# Redesigning an antibody Fv against a YkgJ family cysteine cluster protein

The target is a YkgJ family cysteine cluster protein from Bacteria.

Target sequence: MTDLEFEELCIRCGGCCGSFDGNPCEHLRRDEKGLCYCAIYENRFGWHKTVSRRELECVPIIEKLTEEWIGEHVCAYKRKFEKN

Starting design, heavy chain (HC) and light chain (LC), each numbered sequentially from its first residue: VH: QVQLQQPGAELVKPGASVKLSCKASGYTFTDYFLHWVKQRPGRGLEWIGRIDPFFDKPAYNEKFKSKATLQVDKPSSTAYMQLSSLTSEDSAVYYCARGHNGRSDNAAYWGQGTTLTVSS VL: QAVVTQESALTTSPGETVTLTCRSSTGAGIRLRSENWVQEKPDHLFTGLIGGKSYKQPGVPARFSGSLIGDKAALTITGGQTEDEAIYFCALRALFARVFGGGTKLTVL

The two are predicted to dock like this:
Amino acid sequence: MTDLEFEELCIRCGGCCGSFDGNPCEHLRRDEKGLCYCAIYENRFGWHKTVSRRELECVPIIEKLTEEWIGEHVCAYKRKFEKN
Amino acid sequence: QVQLQQPGAELVKPGASVKLSCKASGYTFTDYFLHWVKQRPGRGLEWIGRIDPFFDKPAYNEKFKSKATLQVDKPSSTAYMQLSSLTSEDSAVYYCARGHNGRSDNAAYWGQGTTLTVSS
Amino acid sequence: QAVVTQESALTTSPGETVTLTCRSSTGAGIRLRSENWVQEKPDHLFTGLIGGKSYKQPGVPARFSGSLIGDKAALTITGGQTEDEAIYFCALRALFARVFGGGTKLTVL
Repeated sequence: MTDLEFEELCIRCGGCCGSFDGNPCEHLRRDEKGLCYCAIYENRFGWHKTVSRRELECVPIIEKLTEEWIGEHVCAYKRKFEKN
Repeated sequence: QVQLQQPGAELVKPGASVKLSCKASGYTFTDYFLHWVKQRPGRGLEWIGRIDPFFDKPAYNEKFKSKATLQVDKPSSTAYMQLSSLTSEDSAVYYCARGHNGRSDNAAYWGQGTTLTVSS
Repeated sequence: QAVVTQESALTTSPGETVTLTCRSSTGAGIRLRSENWVQEKPDHLFTGLIGGKSYKQPGVPARFSGSLIGDKAALTITGGQTEDEAIYFCALRALFARVFGGGTKLTVL
């Protein structure tokens, strides 16, 4: 699977960035269709603040699959790798 | 400030069902998973399952899939665990605990537990 | 299926440093993103100590810290106190499941 094919699996639900709770990453945005994106996508990896000023670490999604977050069952990556 | 309130004790007969409650306060109920844990003397802790209260979406330990059913009532900020076909092996203390959401500010808070006694 | 292993008992003295460990039976490395350390004191009093990414929970004394040592998660108590006598559980997470270790009974003499 190419890197582009892997990135295209994402349905842009934003759950891993806290889109479903009241304390998302400060860089989380929604486009005009309501799909989530990161305002600093090319520089997204590392430690960031949430809207309530707590710490959150952004890493490649494959490394986050053992973490829990509200709405995680919606995540296309978790769904794909749950069966494997 | 964060509180998970559980009844102290339940006494039930073998073969019956019971519904244990966990009332949450001091935080936004739908922002955190709620976990259920079983403790028997000398047996440590067993994770039963968790529920995503925003989506009403449970996940279970395979050992408990036929025993436990997890539910929430969002208006009352209350989680429930139903245990079916009770036997003496189900006699234990059952805890609810607020889970993490992947952030540094996410403390784990535990209820005081409900002691379930299954006795004929 | 994964089994999480902890020391069954450890003894320390006030002022000493003690390290409790937690290991998965699958041999996979433990990531500090998903581990939890909880303390049980008498009358079923559970307190979360360390959350994912080794973050210390609010109000937990400075002497408690989480780390990764080889393939094990570790809870270190630097300068242990008599009130640290308790049972310490480690829990690890995989996708939608969580597994507790058997707990370590720490005695402070």

The structures and binding effects described here are computational predictions; nothing was measured in a laboratory.

## 1. LC leucine 95 to isoleucine

What LC leucine 95 to isoleucine was predicted to do to binding was leave it about as it was, so the starting design remained the baseline. Leu95, in CDR-L3, had packed against target Leu65, while Ile95 made no lasting contact. HC Arg103 also lost its packing on target Thr50. The tie suggests that these contacts contributed little here.

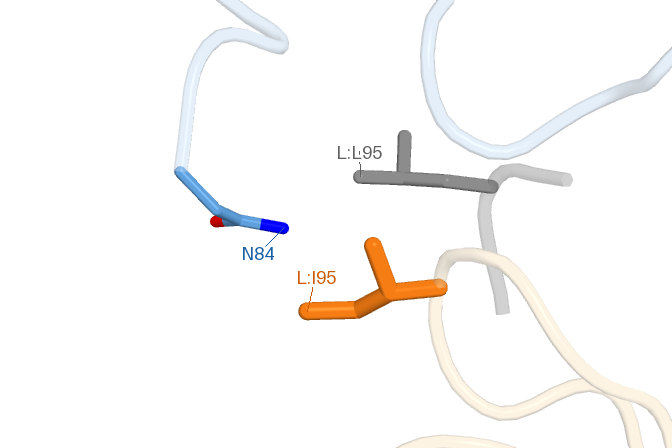
LC leucine 95 to isoleucine near target Asn84, with the old side chain in gray, the new one in orange and the target in blue; the old binder is laid onto the new pose. Only one of the repeated predictions is pictured each time, with dashes for its possible hydrogen bonds; the text follows the consensus of the predictions, so the two can differ.

## 2. HC arginine 103 to tyrosine and aspartate 105 to asparagine

The predicted binding outcome for HC arginine 103 to tyrosine with aspartate 105 to asparagine, measured against the baseline, was a wash, and the baseline stood. In CDR-H3, Arg103 had formed a salt bridge with target Asp21, a side-chain hydrogen bond to the backbone of Asn23 and packing on Thr50. Tyr103 hydrogen-bonded to Asp21 and packed on Thr50 and Arg54. Asn105 replaced Asp105's salt bridge to target Arg54 with a hydrogen bond. Polar contacts to the same residues may have made up for the lost charge pairs.

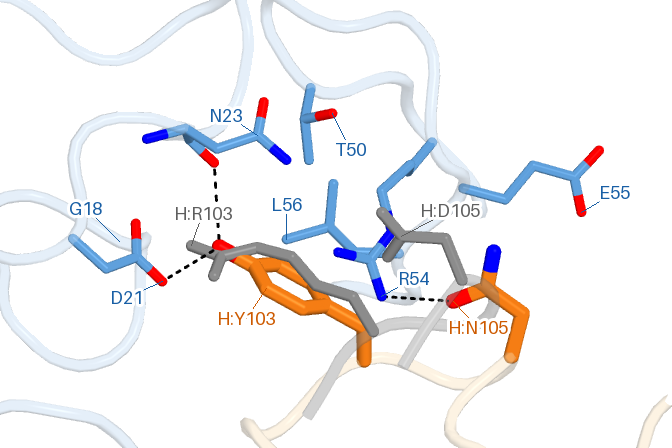
HC arginine 103 to tyrosine and aspartate 105 to asparagine, with target Asp21, Asn23, Thr50 and Arg54 among the residues drawn.

## 3. HC arginine 50 to histidine and serine 104 to glutamine

Against the baseline, the design with HC arginine 50 to histidine and serine 104 to glutamine was predicted to tie on affinity, and it was not carried forward. Arg50, in CDR-H2, had a salt bridge with target Glu72; His50 only grazed Glu68 and Glu72. Ser104, in CDR-H3, lost its packing and hydrogen bonds at target Glu55, and Gln104 found no steady partner. The contacts do not explain why such losses cost so little.

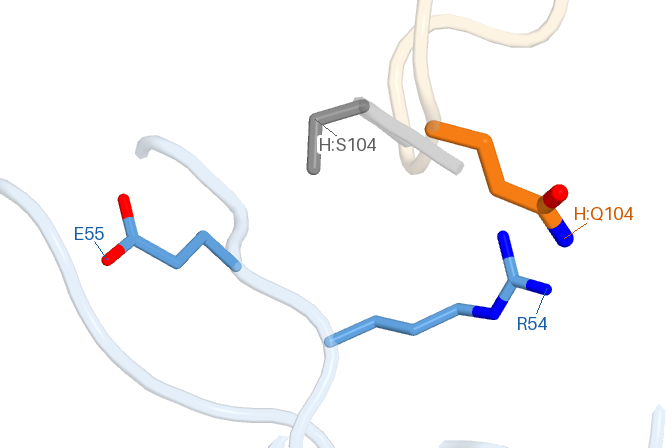
HC serine 104 to glutamine, with target Arg54 and Glu55.

## 4. HC glycine 102 to leucine

In terms of predicted binding, HC glycine 102 to leucine was a large step backward from the baseline, which was kept. Gly102, in CDR-H3, had made only marginal contact with target Glu67 and Glu68. The model could not place the Leu102 design reliably, so there are no new contacts to read, and the cause stays open.

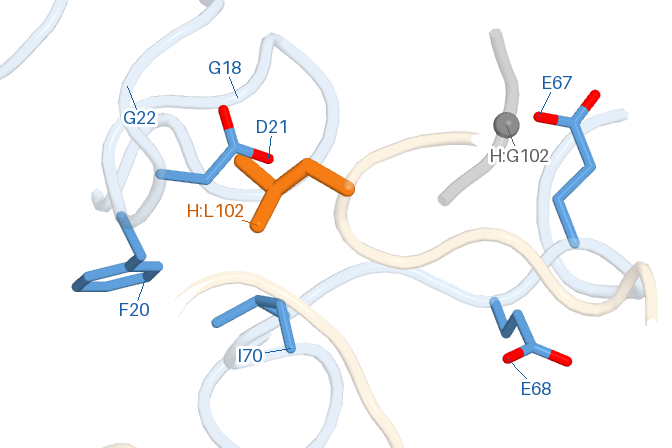
HC glycine 102 to leucine, laid onto the earlier design's pose, with target Glu67, Glu68 and Ile70 among the residues drawn.

## 5. HC phenylalanine 33 to tyrosine and aspartate 52 to asparagine

Relative to the baseline, HC phenylalanine 33 to tyrosine with aspartate 52 to asparagine made the design a far poorer predicted binder of the target, and the baseline stayed. Phe33, in CDR-H1, had packed on target Glu68, Trp69, Ile70 and Glu72. Asp52, in CDR-H2, had packed on Ile70, its side chain hydrogen-bonding to the backbone of Gly71. The new pose was unreliable, and the two edits cannot be separated. One possibility is that Tyr33's added hydroxyl sat poorly in a largely packed site.

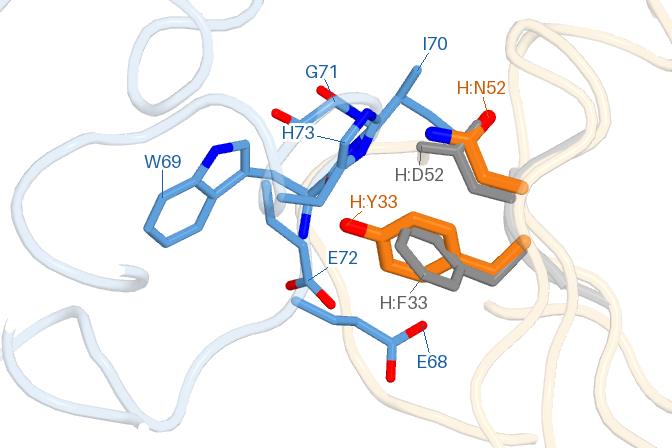
HC phenylalanine 33 to tyrosine and aspartate 52 to asparagine, laid onto the earlier design's pose, with target Glu68, Trp69, Ile70, Gly71, Glu72 and His73.

## 6. HC glycine 102 to isoleucine and LC leucine 95 to isoleucine

With HC glycine 102 to isoleucine and LC leucine 95 to isoleucine in place, predicted binding rose, and this design became the baseline. Ile102 packed on target Lys64 and Trp69 and made a backbone-to-backbone hydrogen bond with Glu68. Ile95 packed on target Leu65, Lys78, Phe81 and Glu82. LC Ser34 gained a hydrogen bond to target Thr66, and LC Phe96 gained packing on His73. Since the LC edit alone had tied, the gain probably came from Ile102 or from the pair acting together.

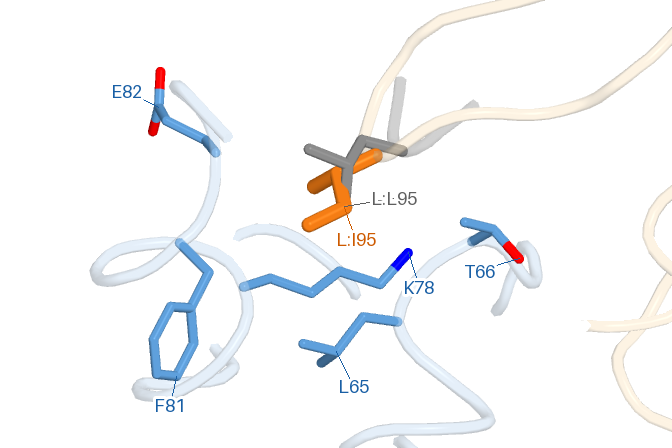
LC leucine 95 to isoleucine, with target Leu65, Thr66, Lys78, Phe81 and Glu82.

## 7. HC phenylalanine 33 to leucine

What HC phenylalanine 33 to leucine was predicted to do to binding was weaken it greatly, and the baseline held. Phe33 had packed on target Trp69, Ile70 and Glu72. The Leu33 design had no dependable pose, so its contacts cannot account for the drop.

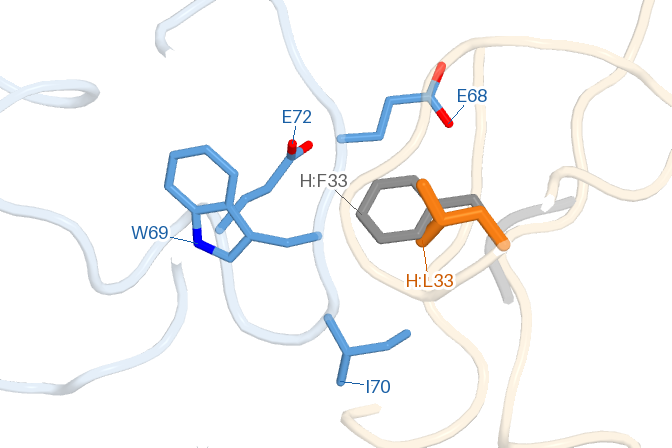
HC phenylalanine 33 to leucine, laid onto the earlier design's pose, with target Glu68, Trp69, Ile70 and Glu72.

## 8. HC phenylalanine 54 to isoleucine and LC arginine 98 to isoleucine

The predicted binding outcome for HC phenylalanine 54 to isoleucine with LC arginine 98 to isoleucine, set beside the baseline, was a large loss, and the baseline was retained. Phe54, in CDR-H2, had packed on target Ile70, and Arg98, in CDR-L3, had formed a salt bridge with Glu68. No trustworthy pose emerged. Isoleucine cannot pair with Glu68's charge, which may have contributed, though neither edit was tested alone.

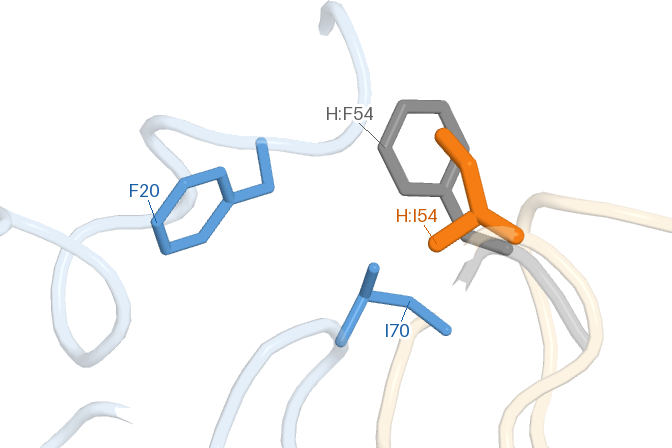
HC phenylalanine 54 to isoleucine, laid onto the earlier design's pose, with target Phe20 and Ile70.

## 9. HC phenylalanine 54 to histidine and phenylalanine 55 to tryptophan

Against the baseline, the design with HC phenylalanine 54 to histidine and phenylalanine 55 to tryptophan was predicted to lose heavily on affinity, and it was dropped. His54 still packed on target Ile70. Trp55 kept Phe20, Gly71 and His73, gained Val74 and gave up Ile70. Elsewhere, HC Ile102 lost Lys64, LC Ser34 its hydrogen bond to Thr66, and LC Ile95 its packing on Lys78. Histidine's greater polarity may have suited Ile70 less well, but the edits were tested only together.

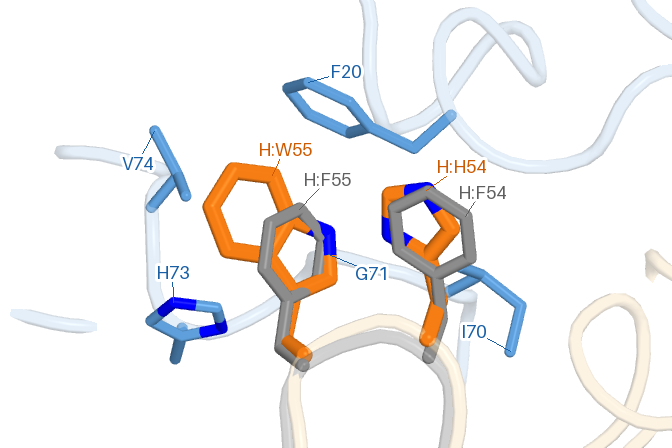
HC phenylalanine 54 to histidine and phenylalanine 55 to tryptophan, with target Phe20, Ile70, Gly71, His73 and Val74.

## 10. HC aspartate 31 to arginine

In terms of predicted binding, HC aspartate 31 to arginine was an improvement over the baseline and took its place. Asp31, in CDR-H1, had only brushed target Asp21 and Ile70; Arg31's side chain hydrogen-bonded to the backbone of Asp21. HC Ile102 exchanged its backbone hydrogen bond with Glu68 for one to Arg54 and lost packing on Lys64. Replacing a negative charge with a positive one beside acidic Asp21 probably helped.

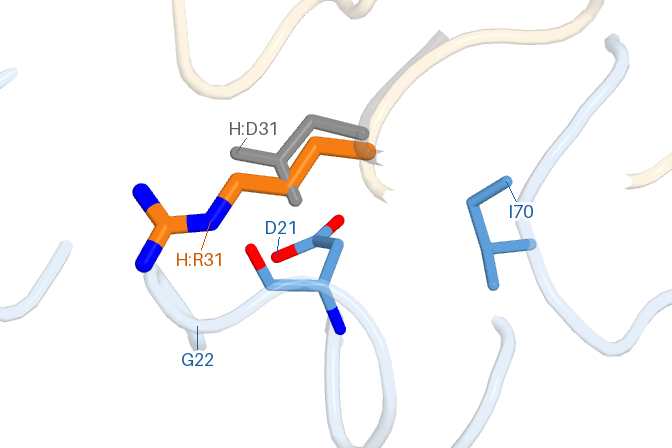
HC aspartate 31 to arginine, with target Asp21, Gly22 and Ile70.

## 11. HC phenylalanine 33 to leucine and LC lysine 53 to arginine

Relative to the baseline, HC phenylalanine 33 to leucine with LC lysine 53 to arginine made the design a better predicted binder of the target, and it became the new baseline. Leu33 packed on target Glu68 and Ile70, giving up Trp69 and Glu72. Lys53, in CDR-L2, had barely met Val59 and Glu67. Arg53 packed on Glu67, formed a salt bridge with it and hydrogen-bonded through its side chain to the backbone of Glu57, despite lying near Lys64. These new contacts may have driven the gain. Leu33 alone had failed on an earlier baseline without Arg31, so its effect appears to depend on context.

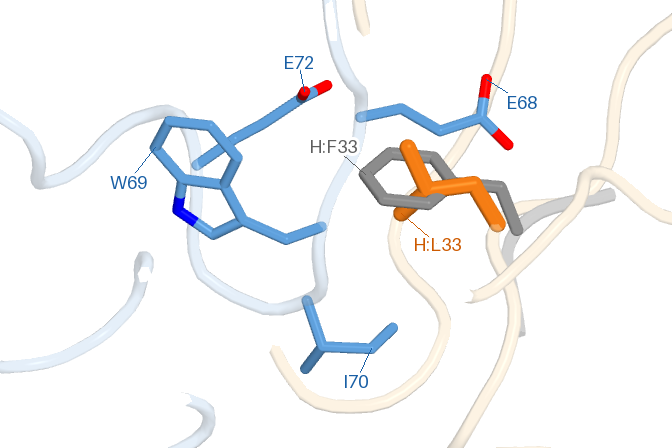
HC phenylalanine 33 to leucine, with target Glu68, Trp69, Ile70 and Glu72.

## 12. HC threonine 30 to aspartate and aspartate 52 to phenylalanine

With HC threonine 30 to aspartate and aspartate 52 to phenylalanine in place, predicted binding fell sharply, and the baseline was unchanged. Thr30, in CDR-H1, had made slight contact with target Ile70. Asp52 had packed on Ile70 and hydrogen-bonded through its side chain to the backbone of Gly71. The pose was too uncertain to interpret, but phenylalanine's side chain cannot make that hydrogen bond, a plausible part of the loss.

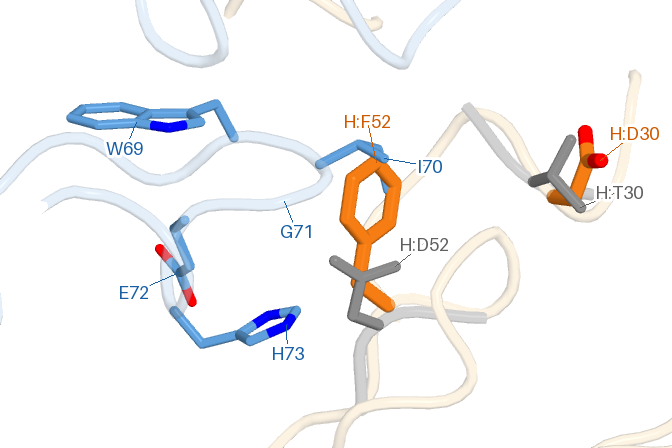
HC threonine 30 to aspartate and aspartate 52 to phenylalanine, laid onto the earlier design's pose, with target Trp69, Ile70, Gly71, Glu72 and His73.

## 13. HC leucine 33 to tyrosine and glycine 99 to glutamate

What HC leucine 33 to tyrosine with glycine 99 to glutamate was predicted to do to binding was weaken it greatly, so the baseline remained. Tyr33 actually gained contacts: packing on target Trp69 and Glu72, and side-chain hydrogen bonds to Glu72 and to the backbone of Trp69. Glu99, in CDR-H3, lay near target Glu68, where Gly99 had been nearly idle. HC Ile102 lost Leu56, and HC Arg103 lost Cys17 and Thr50. Repulsion between the two glutamates is a likely contributor.

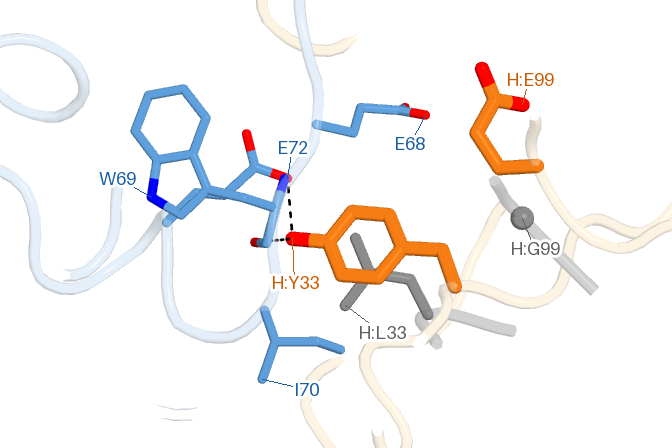
HC leucine 33 to tyrosine and glycine 99 to glutamate, with target Glu68, Trp69, Ile70 and Glu72.

## 14. HC leucine 33 to isoleucine and arginine 103 to asparagine

The predicted binding outcome for HC leucine 33 to isoleucine with arginine 103 to asparagine, judged against the baseline, was a loss, and the baseline was kept. Ile33 packed on target Glu72 instead of Glu68 and Ile70. Asn103 still reached Cys16, Cys17 and Gly18, but lost Arg103's salt bridge with Asp21, its backbone hydrogen bond to Asn23 and its packing on Thr50 and Leu56. New contacts from HC His100 to Glu67 and Glu68 did not compensate. Losing all contact with Asp21, which Tyr103 had kept, may have mattered.

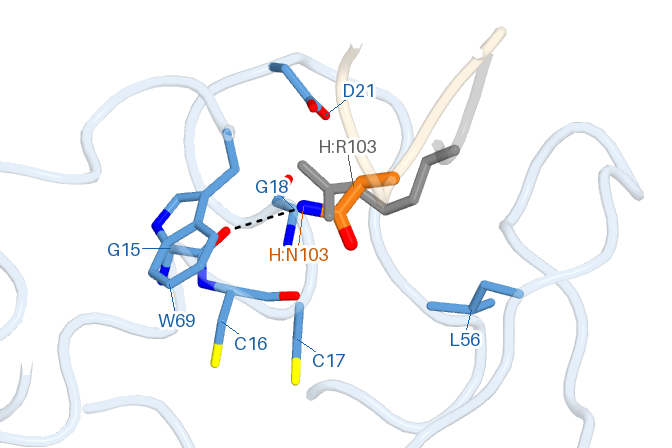
HC arginine 103 to asparagine, with target Cys16, Cys17, Gly18, Asp21 and Leu56 among the residues drawn.

## 15. LC alanine 94 to valine

Against the baseline, the design with LC alanine 94 to valine was predicted to tie on affinity, and the baseline stood. Before and after, residue 94 in CDR-L3 only skimmed target Thr66. LC Ile95 lost a backbone hydrogen bond to Lys78. The added bulk probably had little to act on.

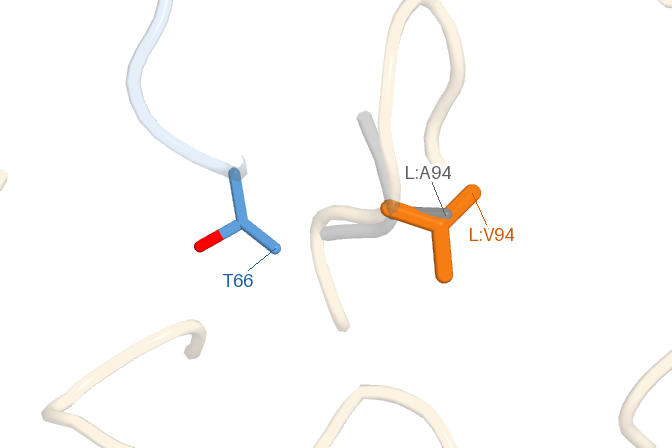
LC alanine 94 to valine, with target Thr66.

## 16. HC serine 104 to aspartate and LC arginine 53 to glutamine

In terms of predicted binding, HC serine 104 to aspartate with LC arginine 53 to glutamine was a large step backward from the baseline, which stayed in place. The binder shifted on the target. Ser104's backbone hydrogen bond to target Arg54 vanished, as did all of Arg53's contacts with Glu57 and Glu67; neither replacement settled on a partner. Neutral glutamine cannot form the salt bridge to Glu67, a probable part of the loss.

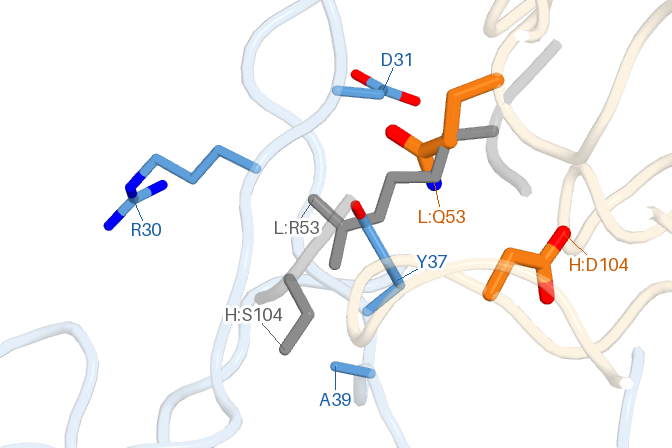
HC serine 104 to aspartate and LC arginine 53 to glutamine, the old binder laid onto the new pose, with target Arg30, Asp31, Tyr37 and Ala39.

## 17. HC tyrosine 32 to phenylalanine

Relative to the baseline, HC tyrosine 32 to phenylalanine made the design a roughly equivalent predicted binder of the target, and the baseline did not change. Residue 32, in CDR-H1, touched target Ile70 only lightly in both versions. The tyrosine hydroxyl had apparently contributed little.

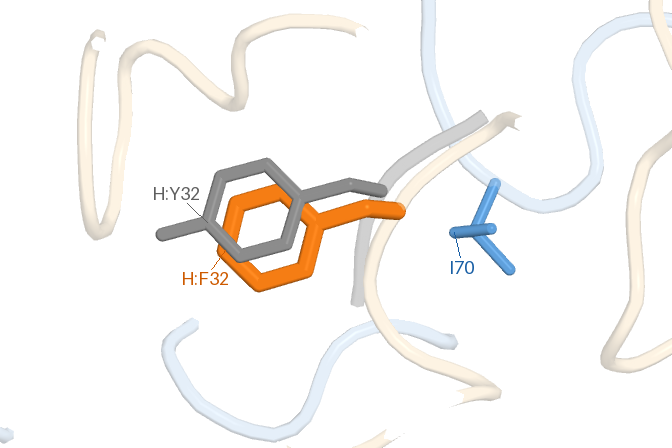
HC tyrosine 32 to phenylalanine, with target Ile70.

## 18. HC serine 104 to leucine and LC isoleucine 95 to glutamine

With HC serine 104 to leucine and LC isoleucine 95 to glutamine in place, predicted binding fell, and the baseline was kept. Leu104 gained packing on target Trp47 but lost Ser104's backbone hydrogen bond to Arg54. Ile95 had packed on Leu65, Lys78, Phe81 and Glu82; Gln95 merely brushed Glu82. LC Phe96 also lost Glu72 and His73. Polar glutamine was probably a poor match for Leu65 and Phe81.

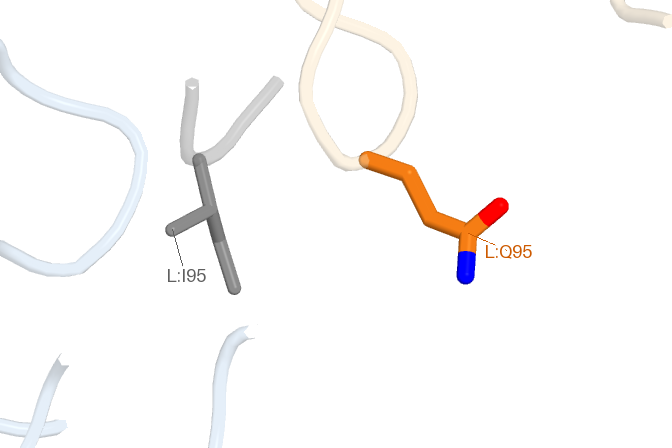
LC isoleucine 95 to glutamine, the old binder laid onto the new pose, with no target residue close enough to be drawn.

## The best design

The overall best was the design from trial 11, predicted to bind far better than the starting design. It carried HC Arg31, Leu33 and Ile102, and LC Arg53 and Ile95.

Final design, HC and LC: VH: QVQLQQPGAELVKPGASVKLSCKASGYTFTRYLLHWVKQRPGRGLEWIGRIDPFFDKPAYNEKFKSKATLQVDKPSSTAYMQLSSLTSEDSAVYYCARGHNIRSDNAAYWGQGTTLTVSS VL: QAVVTQESALTTSPGETVTLTCRSSTGAGIRLRSENWVQEKPDHLFTGLIGGRSYKQPGVPARFSGSLIGDKAALTITGGQTEDEAIYFCALRAIFARVFGGGTKLTVL

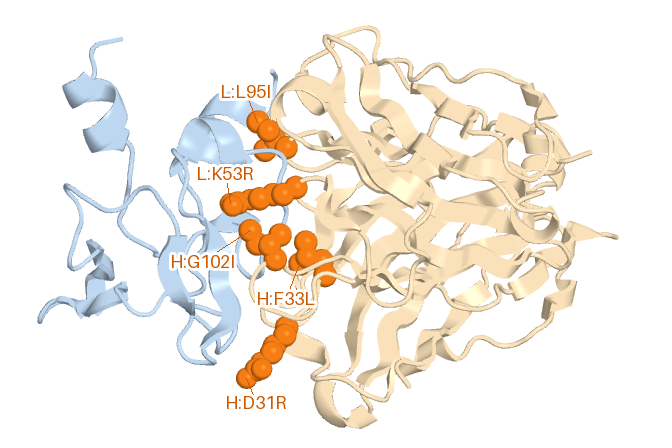
The whole final complex, with the target in pale blue, the binder in pale orange and the side chains that differ from the start as orange spheres.

## What this target wants from a binder

The predictions favor positive side chains facing the target's acidic residues. HC Arg31 at Asp21 has the clearest support, having been tested alone. LC Arg53 at Glu57 and Glu67 is also favored, although both edits involving it came in pairs. HC Arg103 is best kept for Asp21, though tyrosine was tolerated there early on.

Around target Ile70, they favor keeping HC Phe54 and Phe55 for packing and HC Asp52 for its hydrogen bond to Gly71; every replacement there lost, but always in a pair. HC position 33 depends on context: leucine succeeded only in the later background, and both tyrosine pairs did badly.

LC position 95 favors a hydrophobic side chain against Leu65 and Phe81. HC position 102 favored isoleucine when paired with LC Ile95, whereas leucine alone failed in the starting design. HC Tyr32 and LC Ala94 appear to offer little leverage.

What to avoid, on these predictions, is new negative charge near Glu68, polar side chains at LC position 95, and the loss of LC Arg53's positive charge. Where edits were tested together, these remain leads rather than settled rules.